# Exploring a nanobody interface with a Gcp-like protein

The target is a bacterial Gcp-like domain-containing protein: MILLLMVNNEITYVGIAEGGIIRRAIEEKREVRRPELLKIIDSLTLPDKISGIIVFRGPGPFTGIRVAVSIANALSYALKIPIVGIKDEKNPEKLLEIGEEKLKKSPMDQILPFYDKEPHITFPKEKSINNKQ

The starting nanobody, numbered sequentially along its chain, is: DVQLVESGGGVVQPGGSLRLSCVASGYTVSDGSQGWYRQAPGKEREKVAHILRSGDTYYADSAKGRFTISRDESKNTVYLQMNSLRPEDTAAYYCRALLQSNGREYWGQGTLVTVSS

Predicted complex (target, then binder):
Amino acid sequence: MILLLMVNNEITYVGIAEGGIIRRAIEEKREVRRPELLKIIDSLTLPDKISGIIVFRGPGPFTGIRVAVSIANALSYALKIPIVGIKDEKNPEKLLEIGEEKLKKSPMDQILPFYDKEPHITFPKEKSINNKQ
Amino acid sequence: DVQLVESGGGVVQPGGSLRLSCVASGYTVSDGSQGWYRQAPGKEREKVAHILRSGDTYYADSAKGRFTISRDESKNTVYLQMNSLRPEDTAAYYCRALLQSNGREYWGQGTLVTVSS
Repeated sequence: MILLLMVNNEITYVGIAEGGIIRRAIEEKREVRRPELLKIIDSLTLPDKISGIIVFRGPGPFTGIRVAVSIANALSYALKIPIVGIKDEKNPEKLLEIGEEKLKKSPMDQILPFYDKEPHITFPKEKSINNKQ
Repeated sequence: DVQLVESGGGVVQPGGSLRLSCVASGYTVSDGSQGWYRQAPGKEREKVAHILRSGDTYYADSAKGRFTISRDESKNTVYLQMNSLRPEDTAAYYCRALLQSNGREYWGQGTLVTVSS
């Protein structure tokens, strides 16, 4: 199955695709935090069922894009599965179509967020504030 | 329970038109996304069209310019208007929903479309 992960200015979208079809999906009309995004992914699939990742790189909310890309990269690394990043396309059906083609041709091990301007990146100081989990 | 019931399939000549209907029950169509899929004999099932919760649409290349997906919330129904039909459009057509509330897919039984001269 393919994990489809998108945070844009309108929604947070998580989908599971198989055979070119989005089988399950959840969308939230807001930016979600890292622990909540992980819970959404876990509610849709088991990790060992994922064979590839399609992540939206932006444009979108700065923090939300970074959270989504970070989770996607961590999953790709931990599960040893290919990952691709797509920018500019917000329609999940088109995102899947483009991403599946990219996965066949040029899968990447790590994806970087797309920024509409070059940020001066400082080392993140904050750890997750959610210790209750 | 969620149910999707397709209708409007049949036999039509090339260049003709059909309108497929998908009546939903057990949920409100505005609370999910819906799509049409088709499967010709000996072929894999393929996407035809989708309508998102937002109302944004997606069309496969084979459908662009000829098919229109739409939704009538007052009738809890999704439509596929198919124009300029070709023999290669011959397939079983399936309605599908993704519900926001549980993130799950649901399928109709399908309706047969035959385009032959």

All structures and outcomes here are model predictions, not experimental results.

## Along the target's strand at residues 21–28

Given E105I, the model expects greatly diminished binding. In the starting design, our baseline, Glu105 of CDR3 lies against the target's Arg23 and forms a salt bridge with it. Isoleucine cannot pair with that charge, which may be why the variant finds no reliable pose.

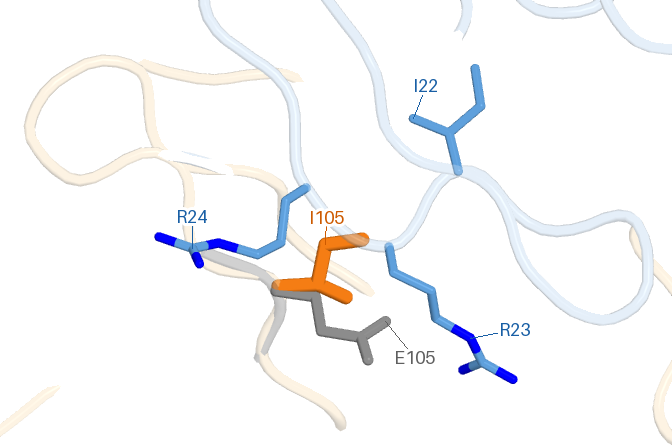
E105I near the target's Ile22, Arg23 and Arg24, with the old side chain gray, the new one orange and target residues blue. Throughout, dashed lines are the polar contacts of just the one model drawn; only those that persist from model to model count as bonds in the text.

Against the baseline, L52F, L98F, L99Y and G103S together sharply lower predicted affinity. In CDR2, Leu52 rests on the target's Pro92. In CDR3, Leu98 and Leu99 graze the target's strand, and Gly103 makes a backbone hydrogen bond with its Ala25. The variant's placement is uncertain, and no single substitution can be blamed.

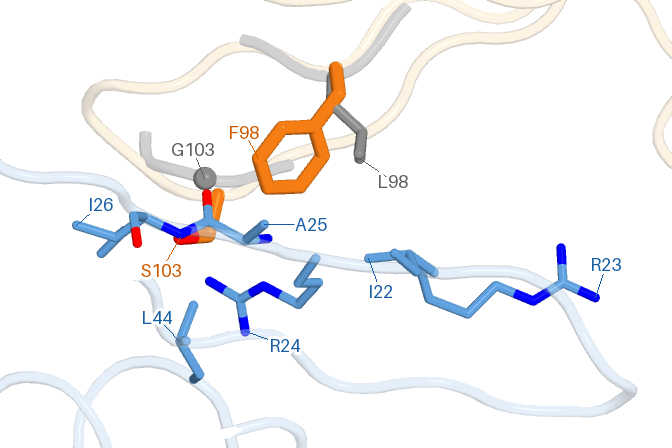
G103S and L98F near the target's Ile22 through Ile26.

Grafting R104L onto the baseline leaves its modelled grip about the same. Arg104 only brushes the target's Arg23, and leucine only brushes neighboring Arg24, so this CDR3 side chain seems to contribute little.

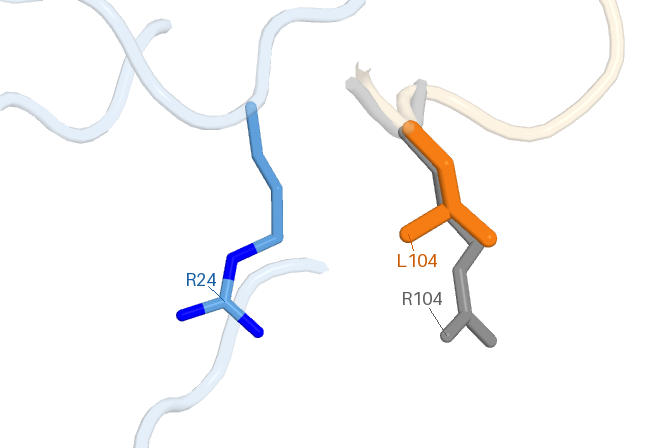
R104L beside the target's Arg24.

With G103I, the model expects essentially unaltered binding. The pose changes, however: the backbone bond to the target's Ala25 gives way to isoleucine lying against the target's Pro113. The tie thus compares different binding arrangements, and the baseline stays.

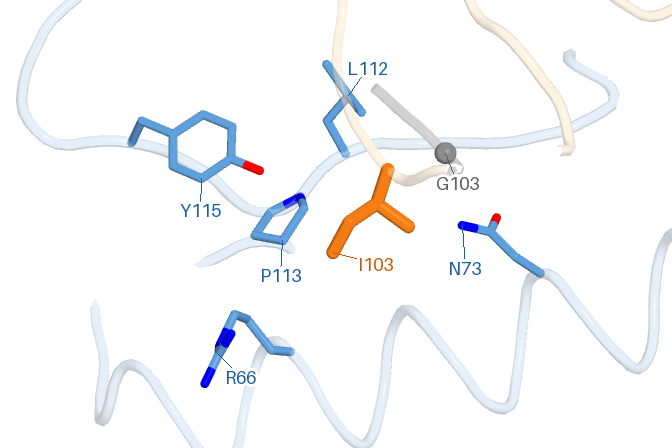
G103I near the target's Leu112, Pro113 and Tyr115, with the old binder laid onto the new pose.

## CDR2, CDR3 and the surface around the target's Pro92

Relative to the baseline, H50Y, L52N, L98V and G103E greatly reduce predicted affinity. His50 and Leu52 normally lean on the target's Glu93 and Pro92, while Leu98 and Gly103 meet its strand. No dependable pose emerges. Polar asparagine may suit the proline ring poorly, but the trial cannot separate the causes.

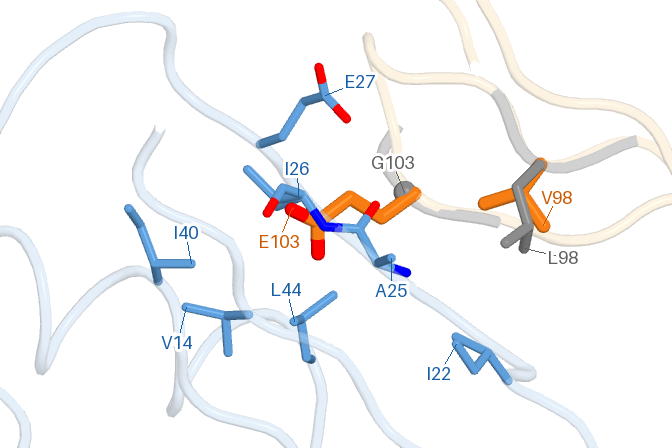
G103E and L98V near the target's Ile22, Ala25, Ile26 and Glu27.

Grafting L52F alone onto the baseline improves its predicted grip. Where leucine rests only on the target's Pro92, phenylalanine also reaches Tyr13, Glu27, Asn91 and Glu93. The broad ring probably helps by spanning strand and helix. The binder's Arg53 and Gln100 gain hydrogen bonds to the target's Glu27 and Glu28, respectively, while Gly103 loses its backbone bond.

This becomes the baseline. It also suggests that the earlier loss involving L52F came from the accompanying substitutions or their combination.

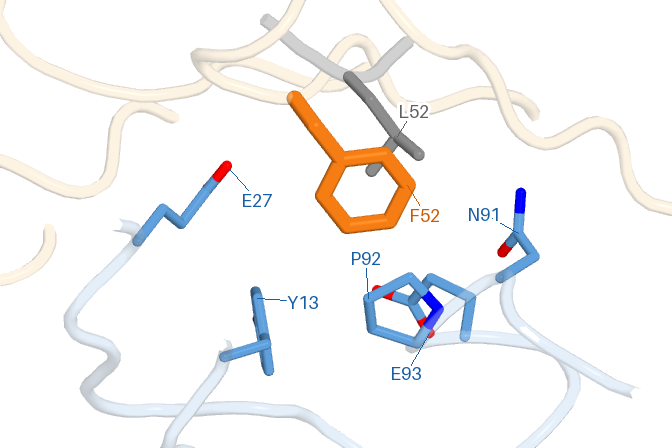
L52F among the target's Tyr13, Glu27, Asn91, Pro92 and Glu93.

Given N102R, the model expects much weaker binding. Asn102 in CDR3 just skims the target's Arg24, and the variant has no trustworthy pose. Repulsion between arginines is conceivable, but so faint a contact does not explain the loss.

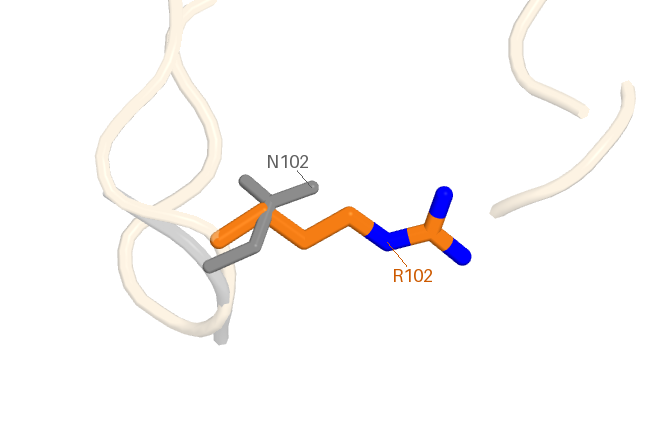
N102R, with no target residue close enough to draw.

Compared with the baseline, L98I steeply lowers predicted affinity. Leu98 lightly contacts the target's Ile22, Arg23 and Arg24, yet its isomer leaves the complex without a settled pose. Branching nearer the backbone may disturb CDR3, though the contacts cannot confirm this.

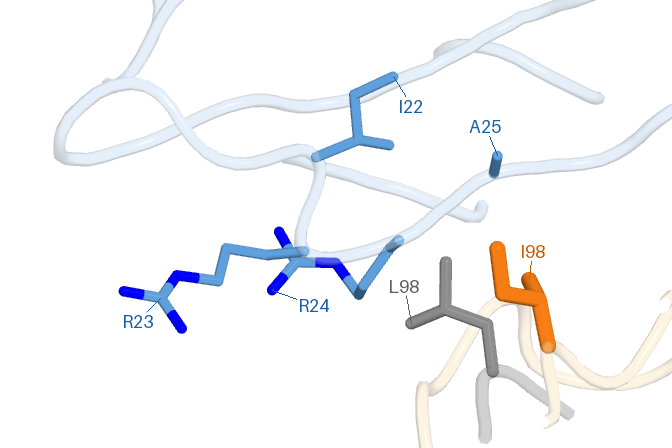
L98I beside the target's Ile22 through Ala25.

Adding G55F, T57P, L99P and N102R to the baseline tightens its modelled grip. Gly55 in CDR2 has no lasting contact, whereas Phe55 settles against the target's Met6, Ile11, Tyr13, Glu27, Lys90 and Pro92. Pro57 gives up threonine's backbone hydrogen bond to the target's Asn91, and the binder's Asp56 makes one instead. Neither Pro99 nor Arg102 steadily touches the target.

Covering that largely nonpolar patch is a plausible source of the gain, but no substitution is isolated. All four enter the baseline, including N102R, whose effect appears to depend on context.

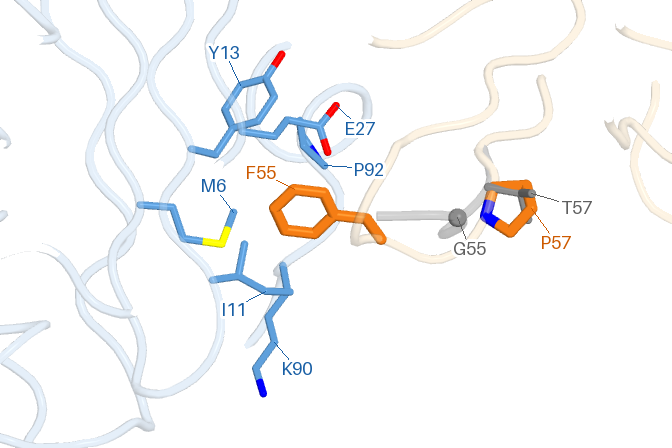
G55F and T57P near the target's Met6, Ile11, Tyr13, Glu27, Lys90 and Pro92.

## CDR2 and the target's Glu27

For R53S, the model expects binding to hold about steady. Serine loses arginine's packing and side-chain hydrogen bond with the target's Glu27, but keeps the bond made by its own backbone. That main-chain link may be what matters here. The baseline retains Arg53.

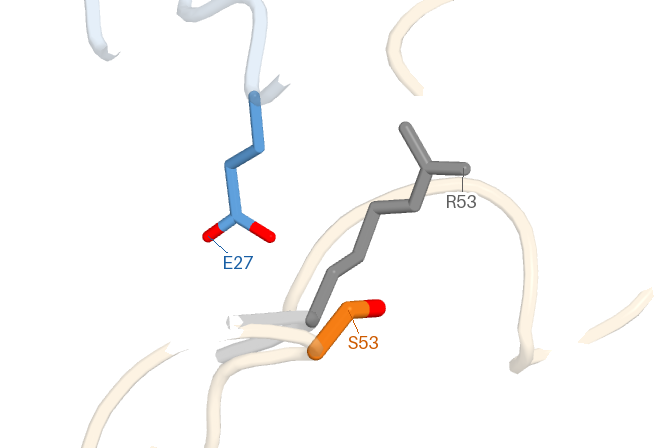
R53S beside the target's Glu27.

Set against the baseline, S33G, F52V, S54G and F55L cause a large drop in predicted affinity. Ser33 in CDR1 grazes the target's Glu27, while Ser54 bonds to that residue through its backbone and touches the target's Ile11. Both phenylalanines cover the target's Glu27 and Pro92. Shrinking all these side chains may remove too much packing, and the model cannot place the variant reliably.

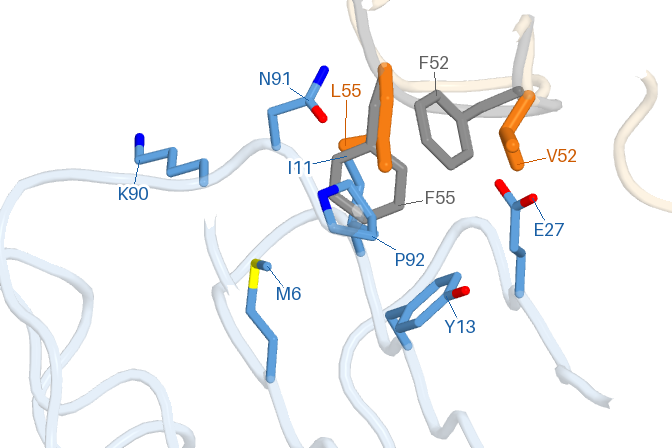
F55L and F52V near the target's Ile11, Tyr13, Glu27 and Pro92.

Grafting S33K, F52L, S54G and Y58W onto the baseline greatly loosens its predicted grip. Besides altering residues that meet the target's Glu27, this replaces Tyr58, which lies along the target's Glu93, Lys94 and Glu97 and hydrogen-bonds to the last. Tryptophan is bulkier and lacks the hydroxyl, but with no clear pose its share of the loss is unknown.

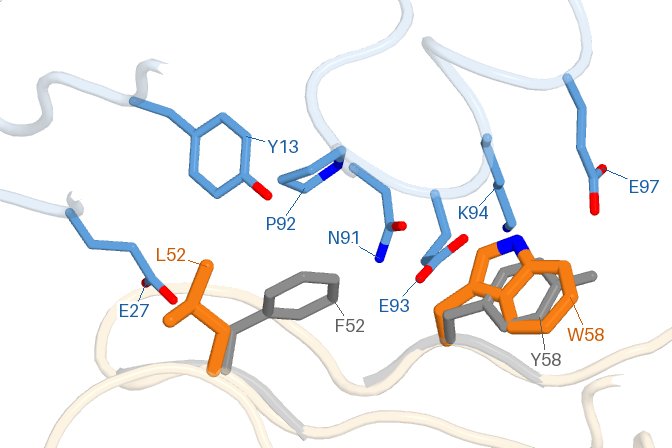
F52L and Y58W near the target's Tyr13, Glu27 and Asn91 through Lys94.

Given S33R, R53K, S54G and G103F, the model expects severely diminished binding. The first three alter residues at the target's Glu27, while Gly103 lies lightly against the target's Arg24. Again the pose is unresolved. S54G recurs in these last three trials and might make CDR2 too flexible, but it is never tested alone.

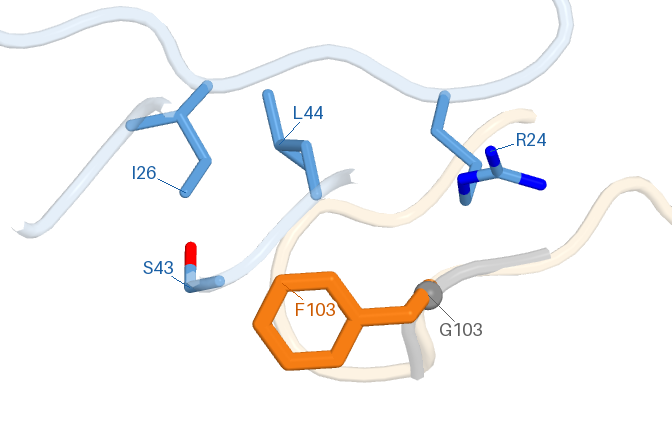
G103F near the target's Arg24, Ile26, Ser43 and Leu44.

On the same baseline, F52V alone sharply lowers predicted affinity. Phenylalanine presses on the target's Glu27, Pro92 and Glu93, whereas valine scarcely reaches Tyr13 and Glu27. The binder's Arg53 and Phe55 also lose contacts with the target's Glu27. With leucine likewise trailing phenylalanine, this position appears to need a large ring that supports its neighbors.

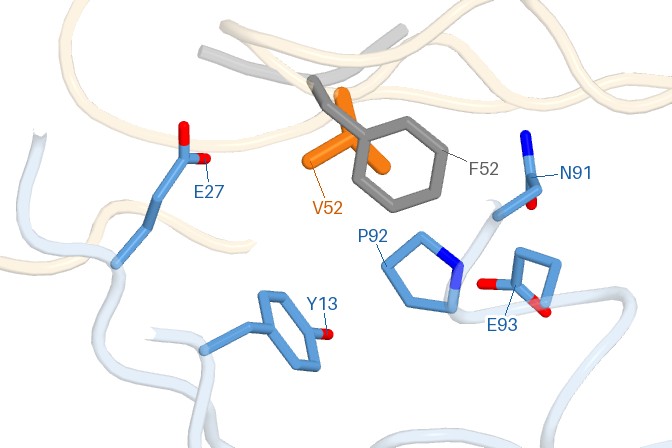
F52V among the target's Tyr13, Glu27, Asn91, Pro92 and Glu93.

## The target's Ile11 and Tyr13 and their surroundings

Swapping F55M into the baseline leaves its modelled grip roughly unchanged. Methionine keeps the contacts with the target's Ile11, Tyr13, Glu27 and Pro92 but loses Met6 and Lys90, while the binder's Phe52 spreads onto the target's Tyr13 and Asn91. A sizable nonpolar side chain seems sufficient here. Phe55 stays in the baseline.

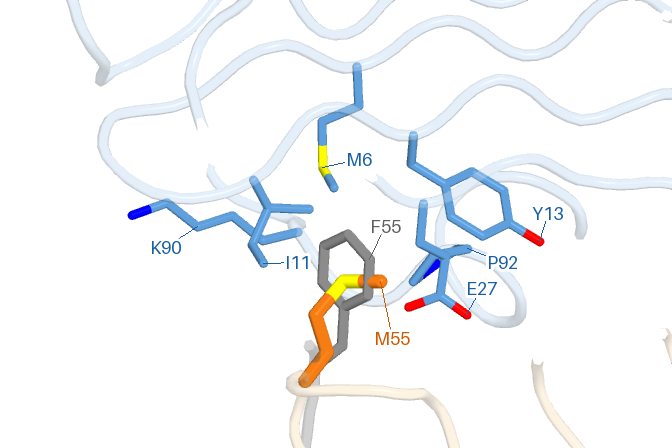
F55M near the target's Met6, Ile11, Tyr13, Glu27, Lys90 and Pro92.

Given S54Y, the model expects improved binding. Tyrosine preserves serine's contact with the target's Ile11 and its backbone bond to Glu27, and adds packing against Glu27, Glu28 and Lys29. Its ring probably suits the nonpolar stems of those charged residues. The binder's Pro57 also gains a backbone bond to the target's Asn91. S54Y joins the baseline.

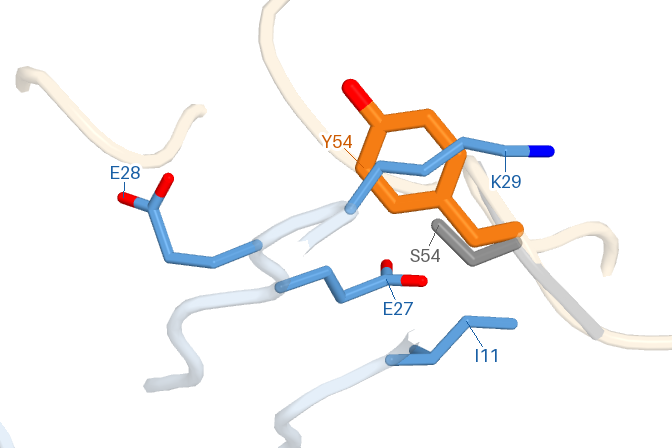
S54Y against the target's Ile11, Glu27, Glu28 and Lys29.

With this baseline, L98R lowers predicted affinity. Leu98 now nestles against the target's Ile22 and Arg23. Arginine keeps the Ile22 contact and hydrogen-bonds to that residue's backbone and to the target's Tyr13, but loses the Arg23 packing. The new bonds may not repay the cost of confining a charge, and leucine stays.

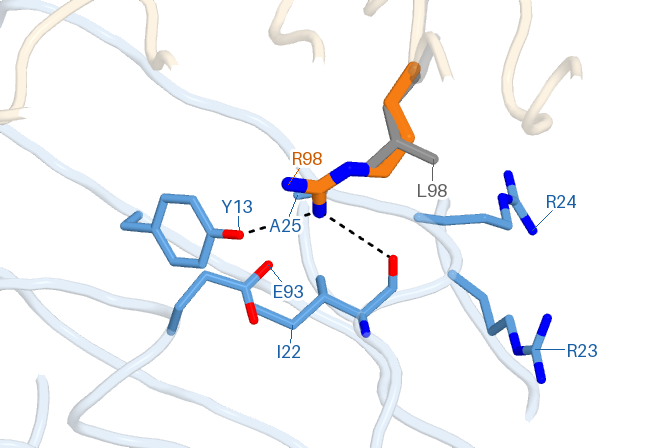
L98R near the target's Tyr13, Ile22 through Ala25, and Glu93.

## The whole interface

The best design carries L52F, S54Y, G55F, T57P, L99P and N102R. It has a confidently modelled interface and is predicted to bind far better than the starting nanobody.

Its sequence is: DVQLVESGGGVVQPGGSLRLSCVASGYTVSDGSQGWYRQAPGKEREKVAHIFRYFDPYYADSAKGRFTISRDESKNTVYLQMNSLRPEDTAAYYCRALPQSRGREYWGQGTLVTVSS

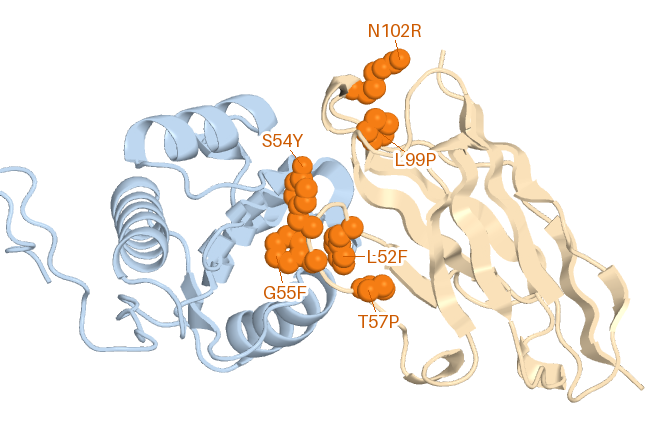
The final complex, with the target pale blue, the binder pale orange and side chains that differ from the start as orange spheres.

The predictions favor large side chains in CDR2. Binder position 52 prefers phenylalanine over the target's Tyr13 and Pro92, position 54 prefers tyrosine along the target's Glu27 to Lys29, and position 55 takes phenylalanine or methionine against the target's Ile11 and Tyr13. Backbone hydrogen bonds tie this loop to the target's Glu27 and Asn91, while the binder's Tyr58 and framework Lys47 engage the helix at the target's Glu97 and Glu93.

In CDR3, the model favors leucine at 98 against the target's Ile22 and an acidic side chain at 105 opposite its Arg23, with the binder's Arg96 and Gln100 bonding to the strand's backbone. Binder positions 53 and 104 tolerate the replacements tried. The changes to avoid, by these predictions, are shrinking Phe52, putting isoleucine or arginine at 98, and trading the Glu105 salt bridge for a nonpolar side chain.